The target is subunit F of a bacterial V-type ATP synthase.

Target sequence: MSYNKLAAIGEWSTVFPLKTMGIDEYPVQEIDDIPKLLRNLALSKEFGIIFVQENLLEQIEEVIAEFADKDLPAIILIPSVSGSEKLGVSIIRNTMKKAAGRDIMAEEGE

Starting minibinder: NKIIKEIEELDEEDFEIFDPELDNLKNVDEEERPALIKIAVDTIEKAIEVLSETKDEGQKQFIEYLKRALLVALYKLYYKKNNQ

The predicted pose of the binder on its target:
Amino acid sequence: MSYNKLAAIGEWSTVFPLKTMGIDEYPVQEIDDIPKLLRNLALSKEFGIIFVQENLLEQIEEVIAEFADKDLPAIILIPSVSGSEKLGVSIIRNTMKKAAGRDIMAEEGE
Amino acid sequence: NKIIKEIEELDEEDFEIFDPELDNLKNVDEEERPALIKIAVDTIEKAIEVLSETKDEGQKQFIEYLKRALLVALYKLYYKKNNQ
């Protein structure tokens, strides 16, 4: 019932190999509204980890923020293969550190 | 076994990359934890198999990265309670 599956959203060429690995794949060519899909997957409580190709980041930043303070699901950005500089790894590293690094809001009120 | 060997090959950089997002797996209820462990183990084993057959360097890098994320996830799911 809860958080016992894995999902991946990305280009067909990126997510194609994941199908044989038992991951629920969502190729972007089949998705009309990627932010809505991601939000629905997260709200379903079916997926413990959702992988998203990094080139989709600008589209889904708000959804990532919505779930940043939740225990589950974990939304993990996967680097784009086009990157000769591994920019995707750098972006993921920075995003992950910001989302969970420090509790800079510790004295927000209550 | 191969997964234990893979976990031993994780380094500090892998934890720096994945810990922030996967740290919440420590809070998974006991009812859900075994299923998450199982899917992570099964997926890592298939990733190792697929990597040995994949010729496309881009697909290999993507699958390798995903495998490392799942290895950190396993660490959080399986060994977390020893840190508390």

Every structure and binding outcome here is a computer prediction, not a measurement.

Is a binder with histidine in place of Lys46 predicted to be stronger, weaker or unchanged? Much weaker, so the starting design remains the incumbent. Lys46, in the binder's third helix, rests against the target's Met21. Histidine keeps that contact and adds a hydrogen bond to Met21's backbone, but the binder moves and its Glu13 loses a salt bridge to the target's Arg93. A rigid ring may fit less easily than a flexible chain.

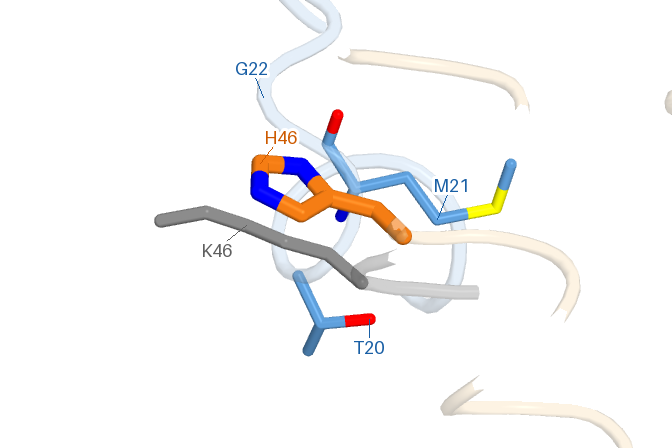
Histidine (new, orange) in place of Lys46 (old, gray), beside the target's Thr20, Met21 and Gly22 (blue). The close-ups each come from a single predicted structure, whose polar contacts are dashed; some don't hold up in repeat predictions, and the text doesn't count them.

How does methionine in place of Leu66 affect the modelled bound state? It destabilises it. From the fourth helix, leucine touches the target's Leu18 and Phe51. Methionine also reaches Met21 and Ile78, but the binder settles differently, giving up the Glu13 salt bridge and contacts with the target's Ile76 and Pro17. Leucine's shape probably suits this hydrophobic patch better.

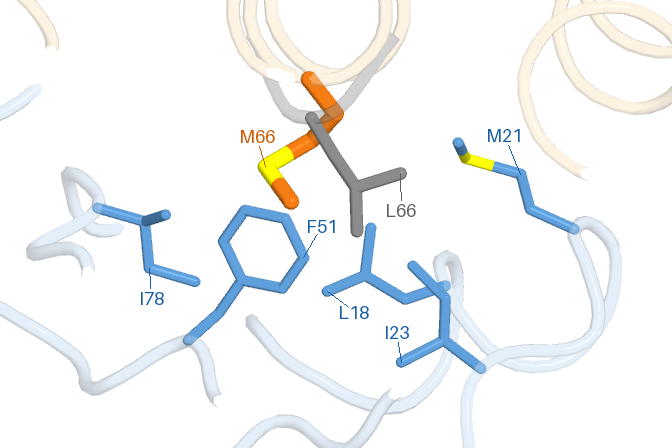
Methionine in place of Leu66, among the target's Leu18, Met21, Phe51 and Ile78.

Is glutamine in place of Ala35 predicted to strengthen or weaken binding? To weaken it. This third-helix position keeps its contact with the target's Asn4 and gains a hydrogen bond to Ser2. However, the Glu13 salt bridge disappears, as does the contact between the binder's Tyr65 and the target's Ile92. The new bond apparently does not repay the disturbance.

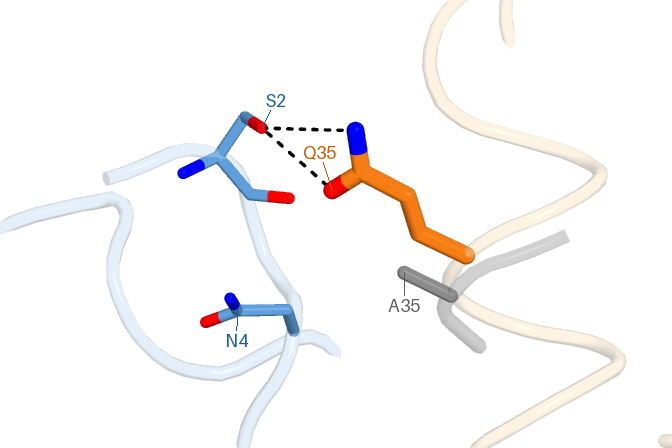
Glutamine in place of Ala35, beside the target's Ser2 and Asn4.

Does histidine in place of Ile39 strengthen or weaken the computed complex? It weakens it greatly. Isoleucine, in the third helix, lies against the target's Asn4 and Leu6. The mutant cannot be placed reliably, so its contacts are unknown, but a bulky polar ring may be hard to accommodate here.

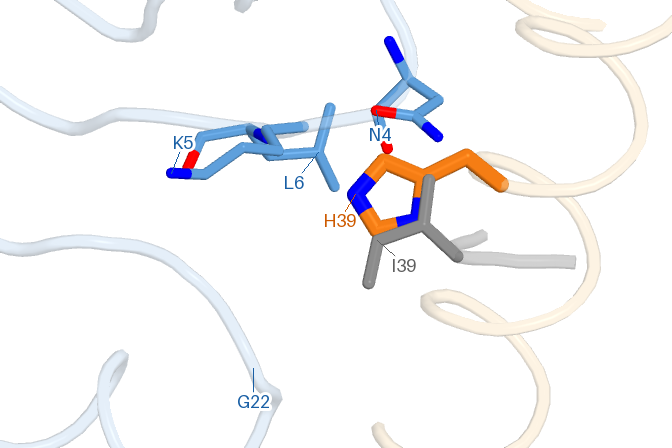
Histidine in place of Ile39, near the target's Asn4 and Leu6.

How does glutamine in place of Glu21 alter the predicted interaction? It enhances it, and this mutant becomes the incumbent. The second-helix residue still touches the target's Ile76 and now hydrogen-bonds to the backbone of Leu77. Unlike glutamate, a neutral amide can donate a hydrogen bond, and it probably costs less to bury beside this hydrophobic strand.

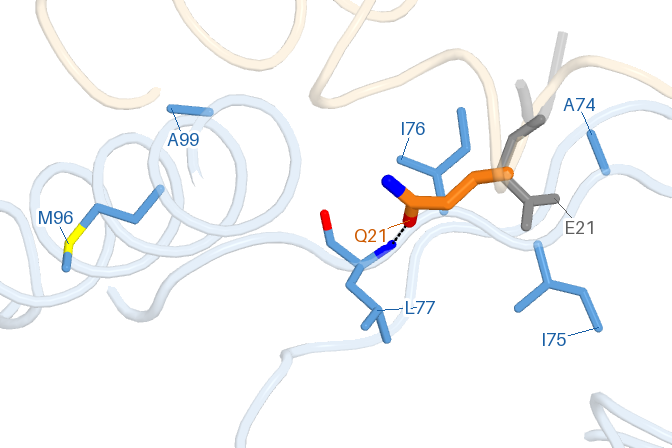
Glutamine in place of Glu21, beside the target's Ile76 and Leu77.

With alanine in place of Thr43, is predicted binding stronger, weaker or unchanged? Weaker. Threonine, in the third helix, nestles among the target's Leu6, Met21 and Ile23, whereas alanine only grazes the first two. The smaller side chain probably leaves this hydrophobic site underfilled.

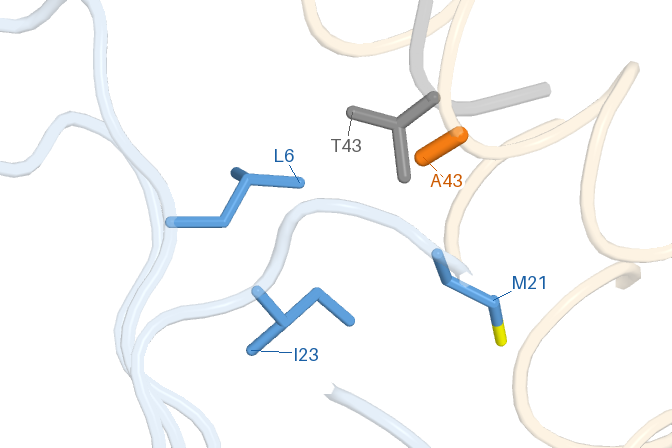
Alanine in place of Thr43, with the target's Leu6, Met21 and Ile23.

What does phenylalanine in place of Lys46 do to the modelled bound state? It destabilises it. Contact with the target's Met21 survives, but the binder is displaced and its Leu66 parts from the target's Ile78. Both rings tried here move the binder, suggesting that lysine's flexibility or charge matters.

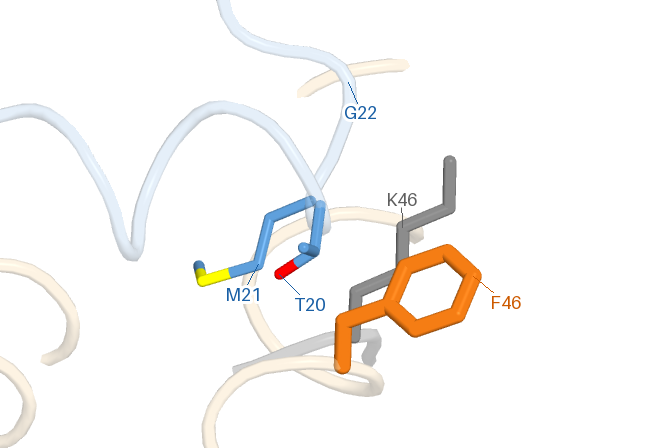
Phenylalanine in place of Lys46, beside the target's Thr20, Met21 and Gly22.

Should glutamine in place of Asn24 be expected to strengthen or weaken binding? Neither, and asparagine stays. From the second helix, asparagine hydrogen-bonds to the target's backbone at Ala68 and Lys70. The longer glutamine bonds at Lys70, Asp71 and Pro73, while contacts elsewhere with the target's Ile76 and Met21 lapse. This loop seems to accommodate either amide.

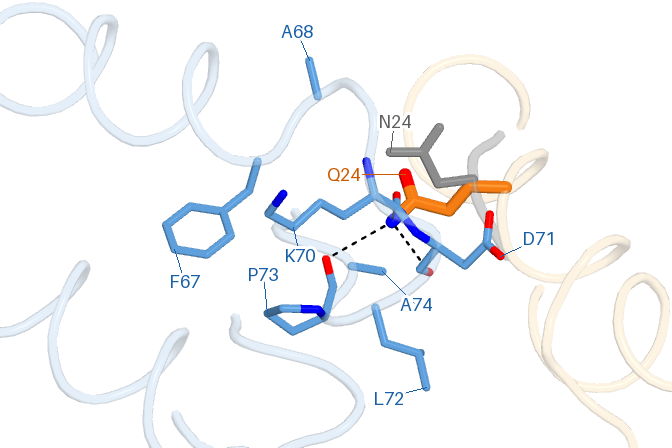
Glutamine in place of Asn24, along the target's Ala68, Lys70, Asp71 and Pro73.

Does alanine in place of Ile39 strengthen or weaken the predicted complex? It strengthens it, giving a new incumbent that also carries Gln21. Alanine only brushes the target's Asn4 and Leu6. The binder's Val28 gains the target's Asp71 and its Leu36 trades the target's Leu72 for Ile49, although its Phe18 leaves the target's Ile76. Less bulk may let the third helix seat more comfortably.

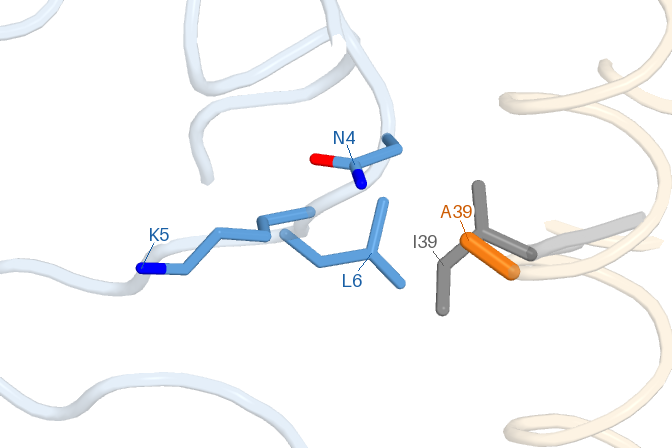
Alanine in place of Ile39, beside the target's Asn4 and Leu6.

How do valine in place of Leu22 and leucine in place of Phe62 together alter the computed interaction? They enhance it, and both join the incumbent. Each keeps its predecessor's partners on the target: Ile76 for valine in the second helix, and Thr14, Leu18, Ile78, Pro79 and Val81 for leucine in the fourth. The binder's Phe18, Gln59 and Gln61 gain contacts with the target's Ile76, Pro17 and Ser84, respectively. Smaller hydrophobic groups may allow a closer fit, but neither mutation can be credited alone.

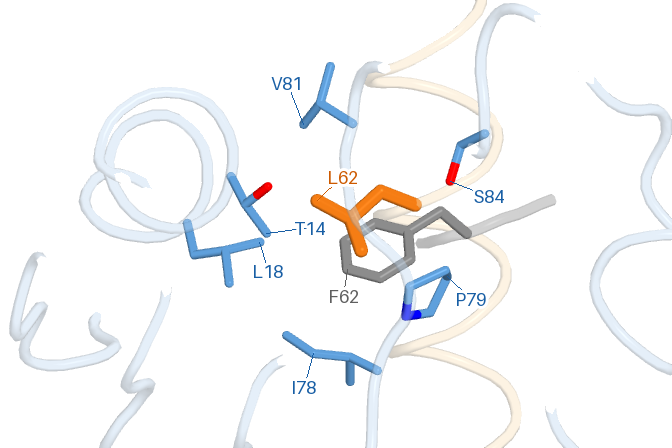
Leucine in place of Phe62, among the target's Thr14, Leu18, Ile78, Pro79 and Val81.

Does tryptophan in place of Phe18 make a predicted stronger, weaker or unchanged binder? A weaker one. Either ring reaches the target's Ile76 from the second helix, but with tryptophan the binder's Ala69 loses that same partner and its Tyr65 loses the target's Ile92. The larger ring may crowd its neighbours.

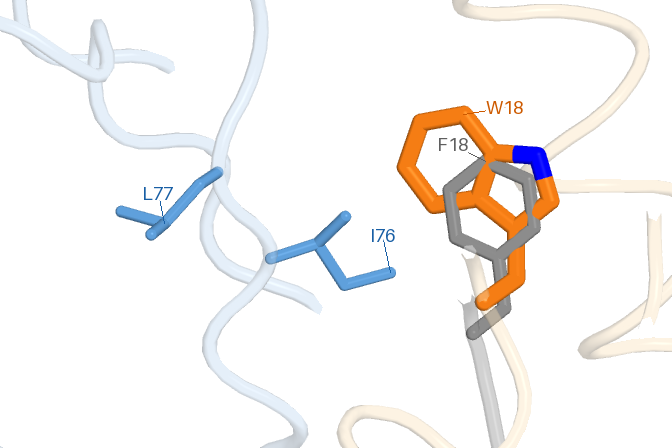
Tryptophan in place of Phe18, beside the target's Ile76 and Leu77.

How would you describe the effect of tyrosine in place of Leu70 on the modelled bound state? It is severely destabilising. Leucine, in the fourth helix, fits against the target's Leu6 and Phe51, while the mutant yields no trustworthy arrangement. A larger ring tipped with a hydroxyl plausibly suits neither the size nor the chemistry of this site.

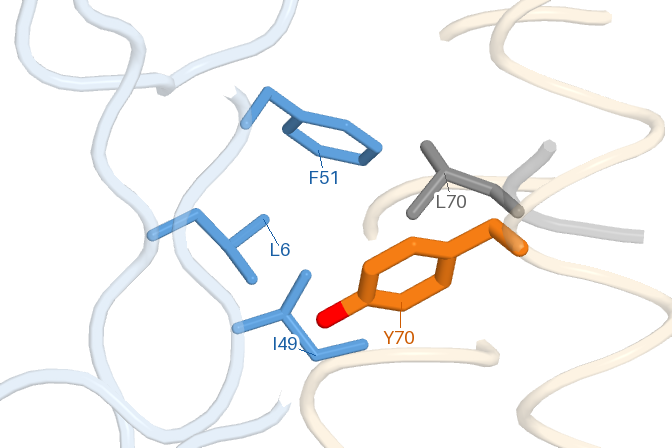
Tyrosine in place of Leu70, near the target's Leu6, Ile49 and Phe51.

Is valine in place of Ala35 predicted to strengthen or weaken binding? Neither, so alanine is kept. Both touch the target's Asn4. Given the earlier glutamine result, this position seems to accept a compact side chain more readily than a long polar one.

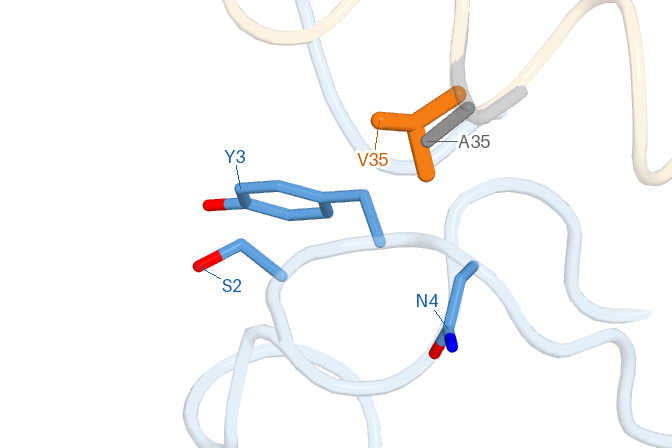
Valine in place of Ala35, beside the target's Ser2, Tyr3 and Asn4.

Do phenylalanine in place of Leu25 and lysine in place of Ala39 strengthen or weaken the computed complex? They weaken it. In the second helix, phenylalanine extends leucine's contact with the target's Ala74 to Ile49 and Leu72. Lysine keeps the target's Asn4, adds Leu6 and hydrogen-bonds to the backbone of Gly22. Other binder residues lose the target's Ile49, Ser84 and Ile92. Crowding would fit the earlier results at position 39, but either mutation could be responsible.

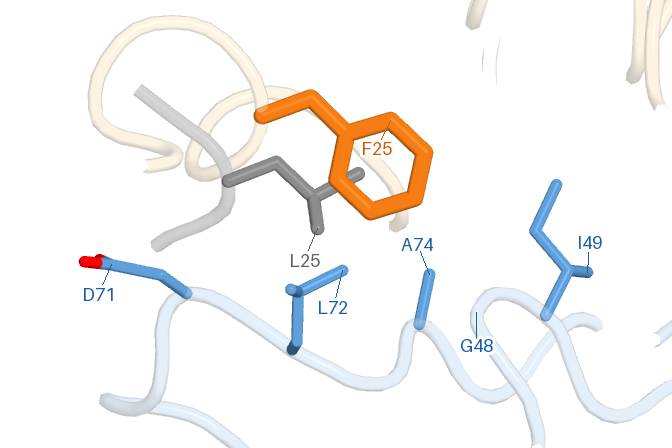
Phenylalanine in place of Leu25, among the target's Ile49, Leu72 and Ala74.

How do leucine in place of Glu16 and asparagine in place of Gln61 alter the predicted interaction? They leave it about the same, and neither is kept. Leucine forfeits a second-helix salt bridge to the target's Lys97, while asparagine, in the fourth helix, still touches Ser84. The binder's Asp29 also nears the target's similarly charged Asp71. The bridge may be dispensable, unless the mutations offset each other.

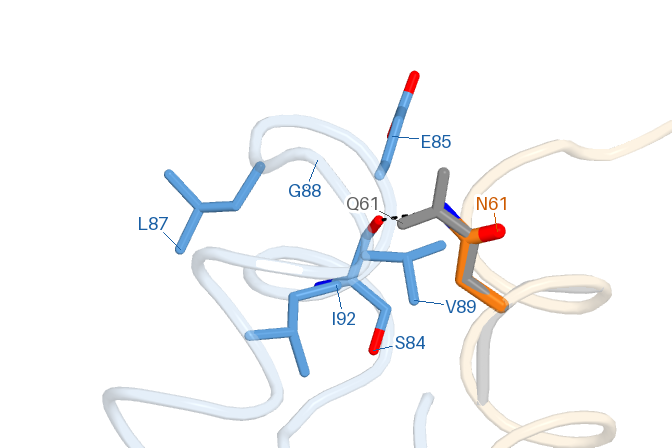
Asparagine in place of Gln61, near the target's Ser84 and Glu85.

With arginine in place of Gln61, is expected binding stronger, weaker or unchanged? Essentially unchanged, so glutamine stays. Arginine leaves the target's Ser84 and just skims Val81, suggesting that this position contributes little. The binder's Tyr65 again loses the target's Ile92, so that loss alone need not explain earlier setbacks.

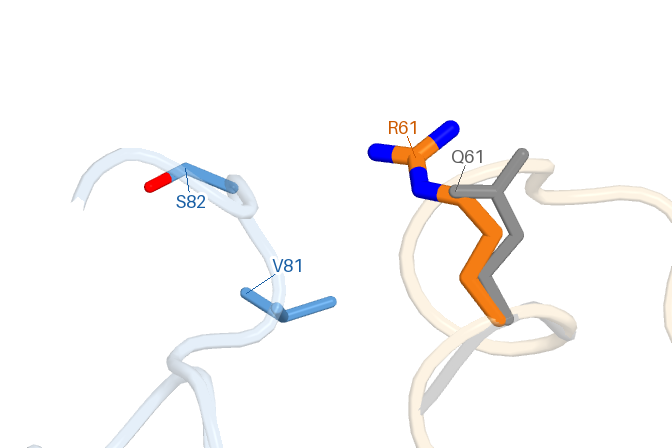
Arginine in place of Gln61, near the target's Val81 and Ser82, with the old binder overlaid on the new pose.

What does glutamine in place of Arg68 do to the modelled bound state? It leaves it roughly unaltered, and arginine is retained. This fourth-helix arginine lies near the target's Arg93, positive beside positive. Glutamine removes that pairing but finds no lasting partner, and the binder's Tyr65 slips from the target's Ile92. Any repulsion was probably mild.

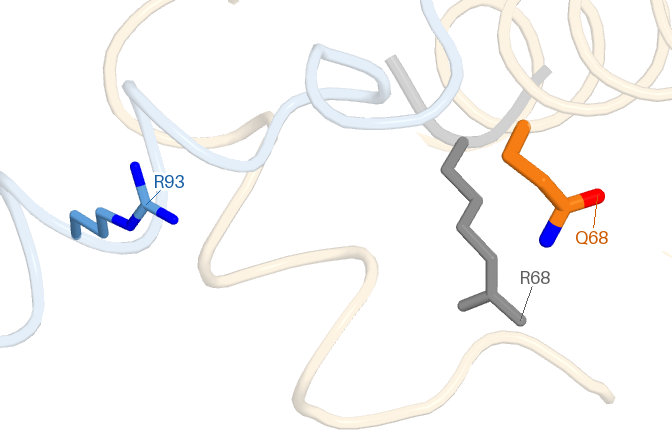
Glutamine in place of Arg68, near the target's Arg93.

Are tryptophan in place of Val28 and isoleucine in place of Leu66 predicted to strengthen or weaken binding? To weaken it. Tryptophan, in a binder loop, keeps the target's Leu72 but loses Asp71. Isoleucine keeps the target's Leu18 and Phe51 but exchanges Ile23 for Ile78. The binder's Asn24 moves a backbone hydrogen bond from the target's Ala68 to Pro73, and its Glu32 loses the target's Leu72. These changes do not reveal which mutation matters.

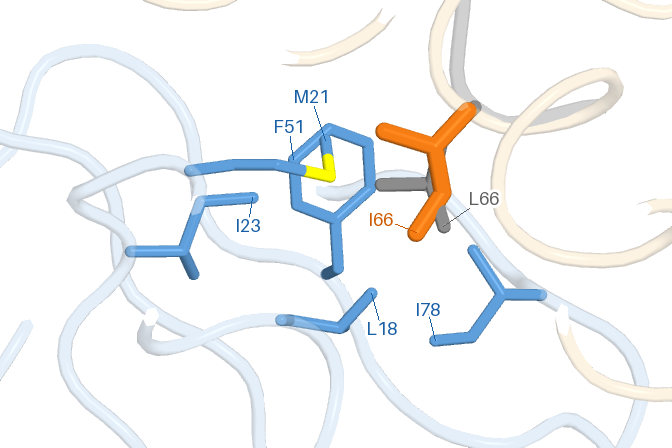
Isoleucine in place of Leu66, among the target's Leu18, Ile23, Phe51 and Ile78.

The best design overall carries Gln21, Val22, Ala39 and Leu62. It is predicted to bind far better than the starting design, with a confidently modelled interface.

Final sequence: NKIIKEIEELDEEDFEIFDPQVDNLKNVDEEERPALIKAAVDTIEKAIEVLSETKDEGQKQLIEYLKRALLVALYKLYYKKNNQ

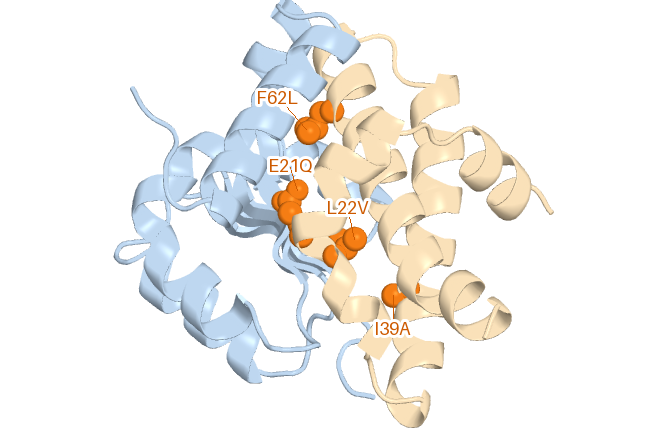
The final complex, with the target pale blue, the binder pale orange and side chains that differ from the start as orange spheres.

The predictions favor moderately sized hydrophobic side chains at the centre of this interface. Leucines at binder positions 62, 66 and 70 cover the target's Leu6, Leu18, Phe51 and Ile78, while the binder's Phe18 and Val22 meet the target's Ile76. Binder position 43 needs more than alanine to fill its site, whereas position 39 does best with alanine and position 35 with something compact.

Among the binder's polar residues, the predictions favor neutral glutamine at 21 to bond with the target's backbone, either amide at 24, and lysine at 46. Its Asp11, Glu13 and Asp14 pair with the target's Arg93, while positions 61 and 68 appear tolerant. They argue against rings at binder positions 39, 46 and 70, tryptophan at 18 and methionine at 66, and against adding local contacts that unseat the rest of the binder.